Q: My target is ribonuclease H from Gammaproteobacteria: METTVTSNAKEVINAYTDGSCITQKCLGGWAFILTRADKELERSGHERKTTSNRMELTAAIKALEVIYKKYPNNPITVHTDSQYVKNGITTWIRCWKRNGWRRSDRKPVLNADLWQKLDELNESMNVSWEWVKAHNGHPLNERVHMLAYSAIPQK

My starting design is a nanobody: DVQLVESGGGLVQPGGSLRLSCAASGFTLSEYLSGWFRQAPGKEREFIGAISAYTDRTFYAVSEWGRFTISRDNSKNTLYLQMNSLRPEDTAVYYCAAVRVSPGRPPSVLGYWGQGTLVTVSS

Co-folded model of the target and the binder:
Amino acid sequence: METTVTSNAKEVINAYTDGSCITQKCLGGWAFILTRADKELERSGHERKTTSNRMELTAAIKALEVIYKKYPNNPITVHTDSQYVKNGITTWIRCWKRNGWRRSDRKPVLNADLWQKLDELNESMNVSWEWVKAHNGHPLNERVHMLAYSAIPQK
Amino acid sequence: DVQLVESGGGLVQPGGSLRLSCAASGFTLSEYLSGWFRQAPGKEREFIGAISAYTDRTFYAVSEWGRFTISRDNSKNTLYLQMNSLRPEDTAVYYCAAVRVSPGRPPSVLGYWGQGTLVTVSS
């Protein structure tokens, strides 16, 4: 009698994200790898006139956008080693939303455009965040790191 | 002076084999995450595979079909790509890269790229 109940469980979608930037050139790359069971999807891209923090945000946004289109009702775990993303999601974003996305000096919150998009995606799906330690040796974290770096324009 | 230099590319017939080398100088390759990419004419750069820093763990792109093997010789400070059963669609410029595994360090030492070596698979 229990077999029909278990057939409705949804698999966790894992997103491994990374962003990189050659700061002196303002050239950035982003990448993600999505895994579900034994299937993978990877993507990467680049931006000019950007920063490392913007690329970390962009990687997470791009991953969640794909998931929103394909698996919007699955539980999601996002894996990132970005302290910037961690601090925003766990601490800063609550205050920013309350203050209309303005700093105490009335200027817009830095990267507010990306933070607002990430917040919308995060709130619209069942997202959990896994904060990974740098140098953890996990193959997918290392692979996404290579992909983000490789996406940076060579000029 | 820091550099990565690829070698071993060239013209090969379908079904043939090549071994590409990537010699590192000015830094210790085993302290970096290092691997291979390729870019075919008119296509985006494609990840092939990599070997982890400090260990011999290798990992490959999902599209890899077991024809390629990555290894590193720490005594020669050199990364290798063994390519077997080559096909015309393997024609590309092959690049090696070495990337920092410690993202909290100054951005000016993010990683290094080689200049690439051309592999042409054609009758």

How does it sit on the target?

A: The structures and binding outcomes here are computed rather than measured, so they may be mistaken. Numbering runs sequentially along each chain, without an antibody scheme.

The nanobody lies against the target helix spanning Pro139 to Ser150. Its Leu33 (CDR1), Val99 (CDR3) and framework residues Phe37 and Phe47 surround target Met146, while framework Trp113 rests on target Tyr149, Ser150 and Gln154. Binder Ser52 hydrogen-bonds to target Glu142, and the backbones of binder Gly111 and Tyr112 bond to target Tyr149. Each round compares a variant with the parent, the best design so far.

Q: What happens to binding with tyrosine in place of Val99?

A: Predicted binding deteriorates sharply. Valine fits against target Met146 and Tyr149, whereas the tyrosine variant cannot be placed reliably. The aromatic ring probably needs more room than the helix leaves.

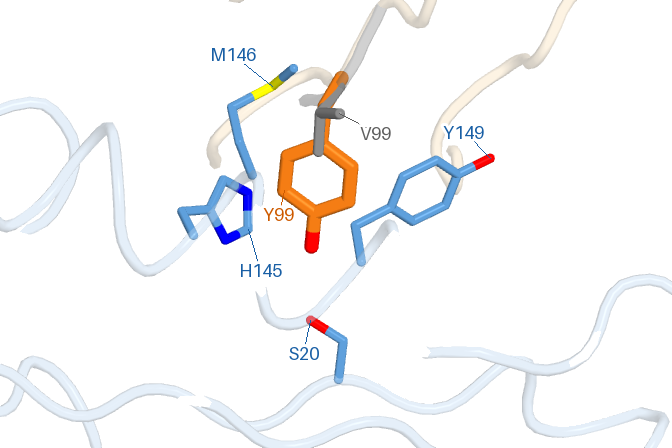
Tyrosine (orange) in place of Val99 (gray), overlaid on the parent's pose, with target Met146 and Tyr149 (blue). In every panel, a dashed line is a polar contact in that particular model; the text counts only contacts that most of the models share.

Q: How do you rate lysine in place of Arg57?

A: Most likely neutral, by prediction, so the parent stays. This CDR2 arginine leans on target Pro139, while lysine finds no lasting partner, suggesting that the contact contributes little.

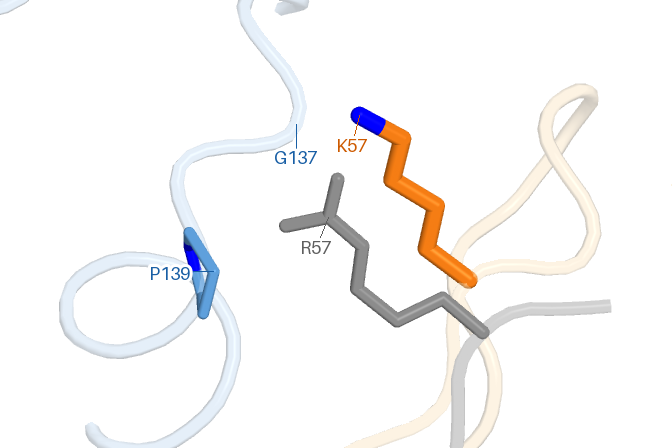
Lysine in place of Arg57, with target Gly137 and Pro139.

Q: Would ordering alanine in place of Ser34, with asparagines in place of Val101 and Ser108, give me a better binder?

A: Yes, a far better one is predicted, and it becomes the parent. In CDR3, Ser108 only grazes target Gln24, but Asn108 sits against target Thr23 and hydrogen-bonds to its side chain and backbone, as suits an amide that can both donate and accept. Binder Val109 also gains packing against target Cys21 and Ile22. Asn101 gives up valine's contacts with target His135, and position 34 skims target Met146 either way. This round cannot divide the credit among the mutations.

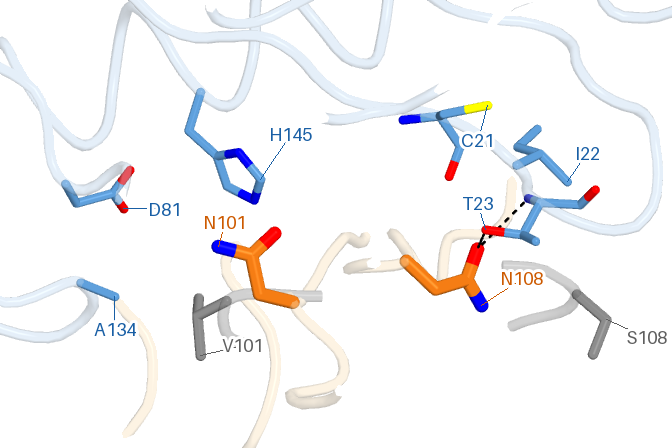
Asparagines in place of Ser108 and Val101, with the old binder overlaid on the new pose, and target Thr23, Asp81 and His145.

Q: What does glycine in place of Pro107 do to binding?

A: Binding is predicted to improve, and the glycine is carried forward. The CDR3 backbone here trades a hydrogen bond to target Thr23 for one to the backbone of target Cys21, and binder Pro106 gains a backbone bond to target Ser52. Removing proline's rigid ring may let the loop settle more comfortably.

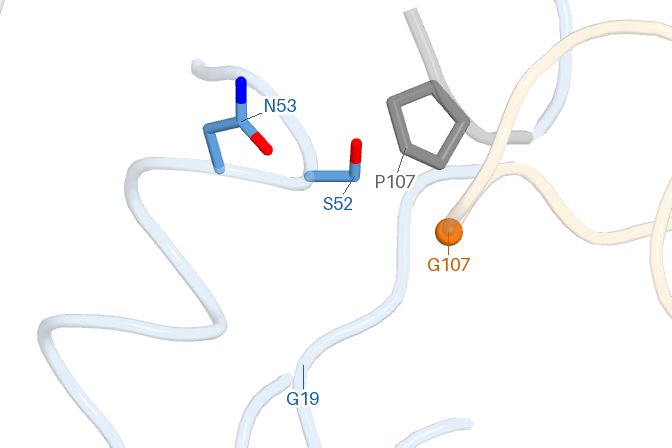
Glycine in place of Pro107, with target Gly19, Ser52 and Asn53.

Q: What is your rating of serine in place of Phe59?

A: The prediction is neutral, and phenylalanine stays. Its ring, in CDR2, covers target Pro139, Glu142 and Arg143, while serine reaches only the proline. The extra coverage appears dispensable.

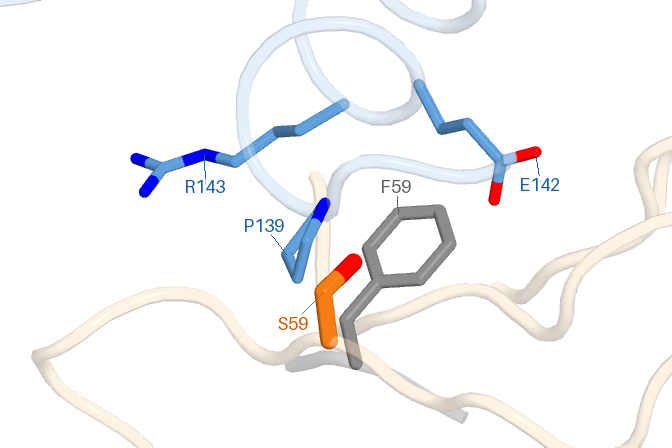
Serine in place of Phe59, with target Pro139, Glu142 and Arg143.

Q: Would I get a better binder with valine in place of Gly35, tryptophan in place of Ala97 and methionine in place of Gly111?

A: No, a far worse one is expected. In the parent, Gly35 and Ala97 brush target Met146, and Gly111 bonds to target Tyr149. The variant has no convincing bound arrangement. Added bulk plausibly crowds the helix, though no single mutation can be blamed.

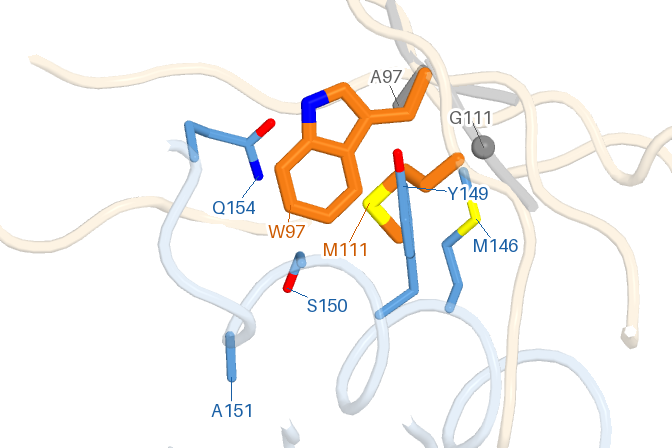
Tryptophan in place of Ala97 and methionine in place of Gly111, overlaid on the parent's pose, with target Met146, Tyr149 and Ser150.

Q: What happens with phenylalanine in place of Gly35, tryptophan in place of Val99 and tyrosine in place of Val109?

A: Modelled binding deteriorates greatly. Both parent valines touch target Tyr149, and Val109 also pairs with the backbone of target Cys21 and Thr23. With the three aromatics, no dependable pose emerges, perhaps because these close-fitting positions cannot house them all.

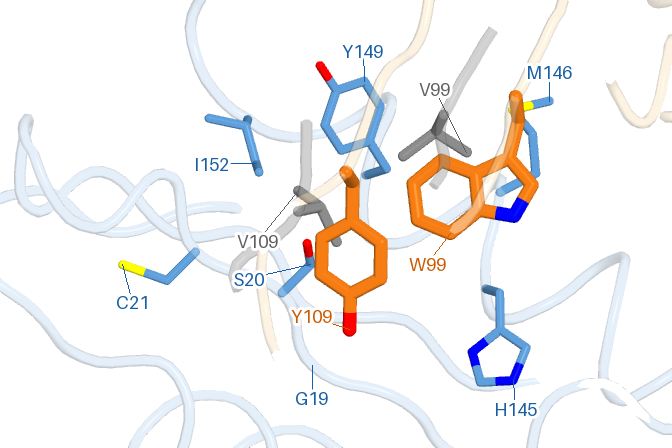
Tyrosine in place of Val109 and tryptophan in place of Val99, with target Ser20, Cys21, Met146 and Tyr149.

Q: How does proline in place of Val109 rate?

A: Very harmful, the prediction says. Proline still touches target Ser20 and Tyr149, but loses the packing against target Ile22 and the backbone bonds to target Cys21 and Thr23. Lacking an amide hydrogen, proline is probably a poor partner for this strand edge.

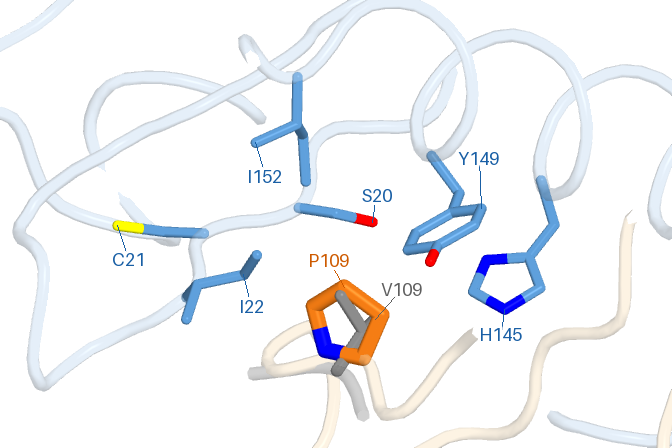
Proline in place of Val109, with target Ser20, Cys21, Ile22 and Tyr149.

Q: Would valine in place of Asn101 make a better binder?

A: No, this reversal is predicted to bind worse. Asparagine only skirts target Ala134 and His145; valine regains packing against target His135, while binder Pro106 loses its bond to target Ser52. This isolates a benefit of Asn101 in the current parent, though the contacts do not clearly explain it.

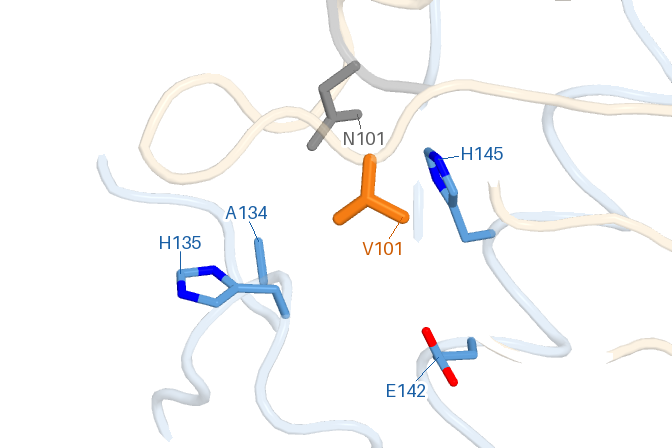
Valine in place of Asn101, with target Ala134, His135 and His145.

Q: How does binding respond to methionine in place of Tyr112?

A: It is expected to stay level, leaving the parent unchanged. This CDR3 position bonds to target Tyr149 through its backbone, which methionine also supplies. Binder Pro106 loses its bond here too, without evident cost.

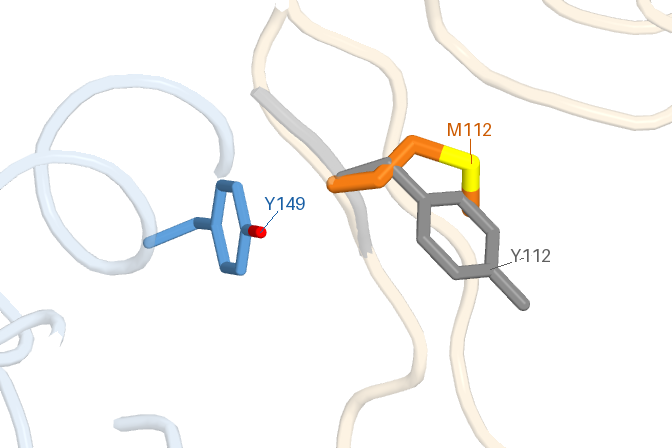
Methionine in place of Tyr112, with target Tyr149.

Q: How would you judge alanine in place of Val109?

A: Most likely harmful to predicted binding. Alanine keeps the backbone bond to target Cys21 and contact with target Tyr149, but lets go of target Ser20, Ile22 and Thr23. Binder Arg45 and Pro106 also lose hydrogen bonds. Valine's branched side chain seems to fill the space between strand and helix better than a methyl group.

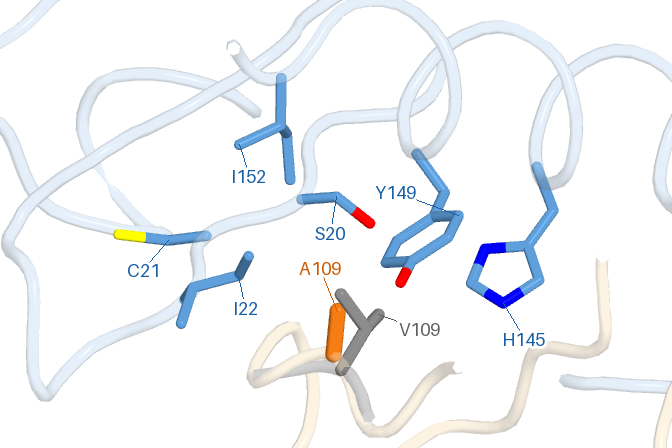
Alanine in place of Val109, with target Ser20, Cys21, Ile22 and Tyr149.

Q: Would ordering just methionine in place of Gly111 get me a better binder?

A: No, a much worse one, as modelled. Methionine adds packing against target Tyr149 and Ser150, but that tyrosine loses its backbone bonds from binder positions 111 and 112 and its contact with binder Trp113. The side chain probably pushes this stretch out of position.

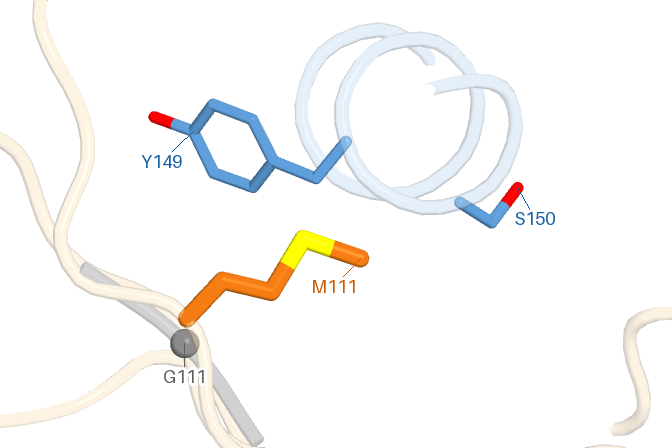
Methionine in place of Gly111, with target Tyr149 and Ser150.

Q: What happens with serine in place of Gly107?

A: Computed binding holds about level, so glycine stays. Serine loses the backbone bond to target Cys21, while binder Val109 gains packing there. The earlier gain may therefore owe more to removing proline than to that bond.

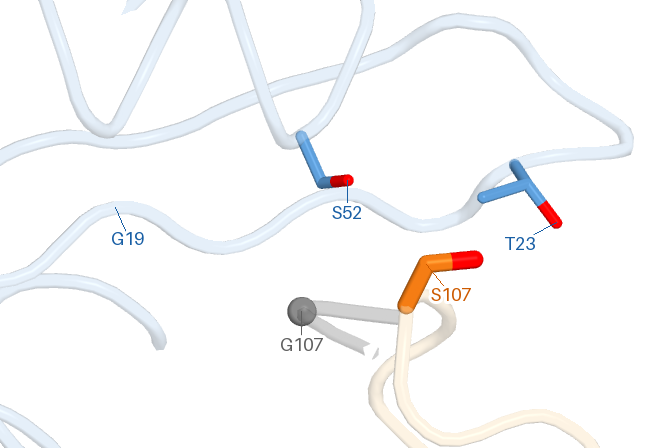
Serine in place of Gly107, with target Gly19, Thr23 and Ser52.

Q: How do you rate methionine in place of Gly35?

A: Severely harmful, by prediction. This CDR1 glycine lies just within reach of target Met146, and methionine alone is enough to leave the pose uncertain. There seems to be little room for a side chain, consistent with the combinations carrying valine or phenylalanine here.

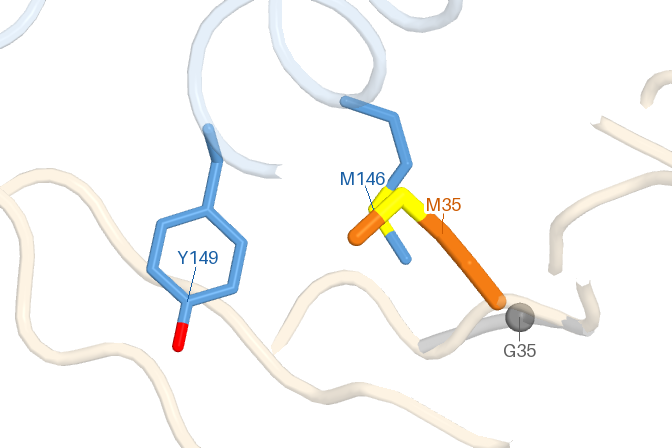
Methionine in place of Gly35, overlaid on the parent's pose, with target Met146 and Tyr149.

Q: Would arginine in place of Gly35, histidine in place of Gly107 and threonine in place of Tyr112 give a better binder?

A: No, the prediction is a far worse one. The parent's Gly107 and Tyr112 make backbone bonds to target Cys21 and Tyr149 respectively, but the variant has no trustworthy placement. Crowding at binder position 35 could suffice, although the other mutations may contribute.

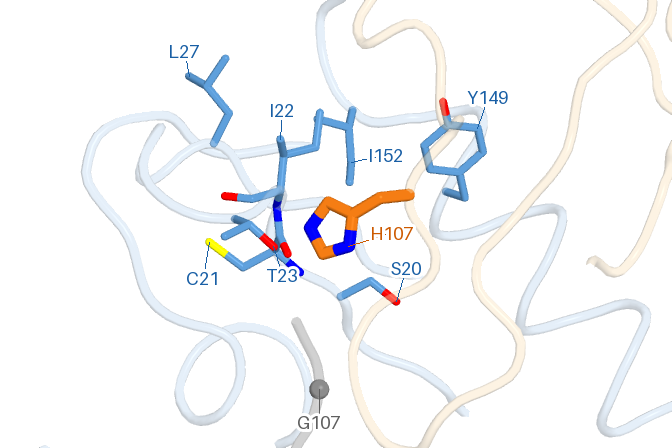
Histidine in place of Gly107, overlaid on the parent's pose, with target Cys21, Ile22 and Thr23.

Q: What becomes of binding with tryptophan in place of Leu33, aspartate in place of Phe59 and valine in place of Ala97?

A: It is predicted to fall steeply. Trp33 keeps leucine's contacts with target Glu142 and Met146, Asp59 trades some packing for a salt bridge to target Arg143, and Val97 presses on target Met146 and Tyr149, which alanine only grazes. However, binder Phe47 loses target Met146. Extra bulk may disturb the fit around that methionine, but the contacts do not settle the cause.

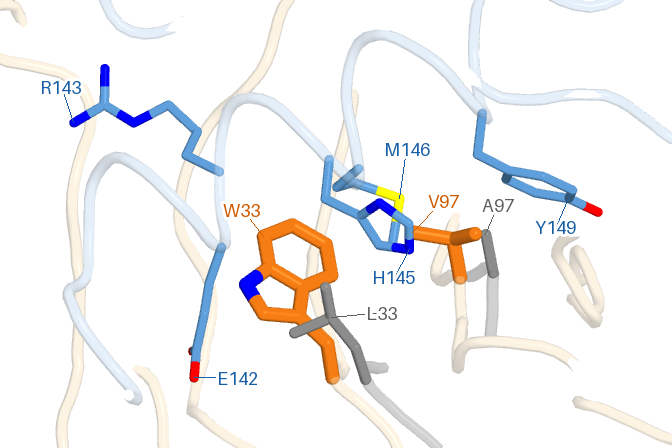
Tryptophan in place of Leu33 and valine in place of Ala97, with target Glu142, Met146 and Tyr149.

Q: What is your verdict on aspartate in place of Ser102?

A: Beneficial, according to the prediction, and it joins the parent. Serine hydrogen-bonds to target Thr23, whereas aspartate has no stable target contact. Elsewhere in CDR3, Arg105 gains packing against target Gln24 and Val109 against target Cys21, while Pro106 and Gly107 lose their backbone bonds. The benefit may come indirectly, through a shift in the loop.

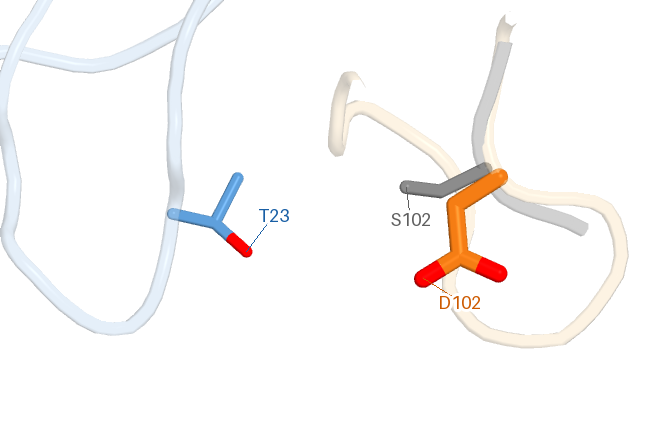
Aspartate in place of Ser102, with target Thr23.

Q: Would alanine in place of Gly111 give me a better binder?

A: No, a far worse one is expected. Alanine touches target Tyr149 and binder Trp113 gains a hydrogen bond to it, but the backbone bonds from binder positions 111 and 112 disappear, as with methionine. Even a methyl group seems too much, whether through crowding or a changed backbone shape.

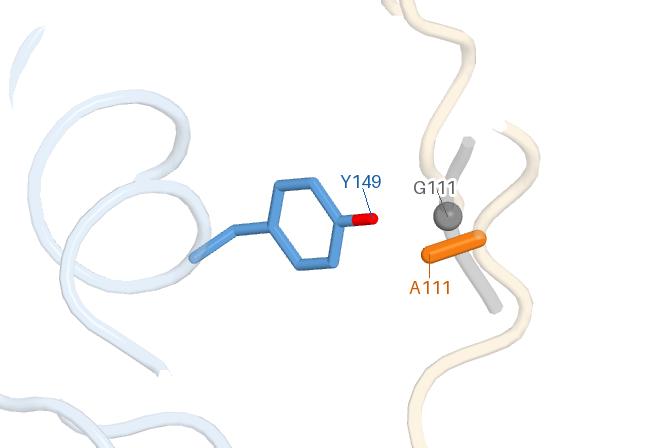
Alanine in place of Gly111, with target Tyr149.

Q: Which design ranks best overall?

A: The one carrying Ala34, Asn101, Asp102, Gly107 and Asn108, which has a confidently modelled interface and is predicted to bind far better than the start. Its sequence is: DVQLVESGGGLVQPGGSLRLSCAASGFTLSEYLAGWFRQAPGKEREFIGAISAYTDRTFYAVSEWGRFTISRDNSKNTLYLQMNSLRPEDTAVYYCAAVRNDPGRPGNVLGYWGQGTLVTVSS

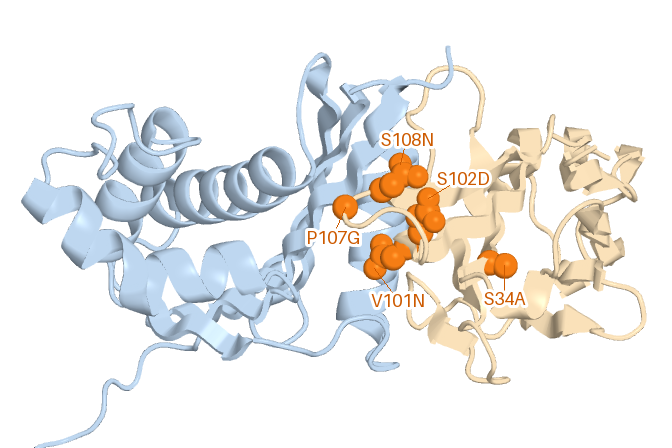
The final complex, with the target pale blue, the binder pale orange and side chains that differ from the start as orange spheres.

Q: What does this target want from a binder?

A: The predictions favor a hydrophobic face around target Met146 and Tyr149, built from binder Leu33, Phe37, Phe47, Val99 and Trp113, with glycines at 35 and 111 apparently letting the helix come close. Along target Ser20 to Thr23, they favor a branched valine at binder position 109, its backbone free to pair, beside a hydrogen-bonding asparagine at 108, whose contribution is not isolated. In the same loop they prefer asparagine at 101, aspartate at 102, and glycine or serine at 107.

Binder positions 57, 59 and 112 tolerate the single mutations tried. The predictions argue against side chains at 35 or 111, large aromatics at 99, proline at 107 or 109, and shrinking Val109.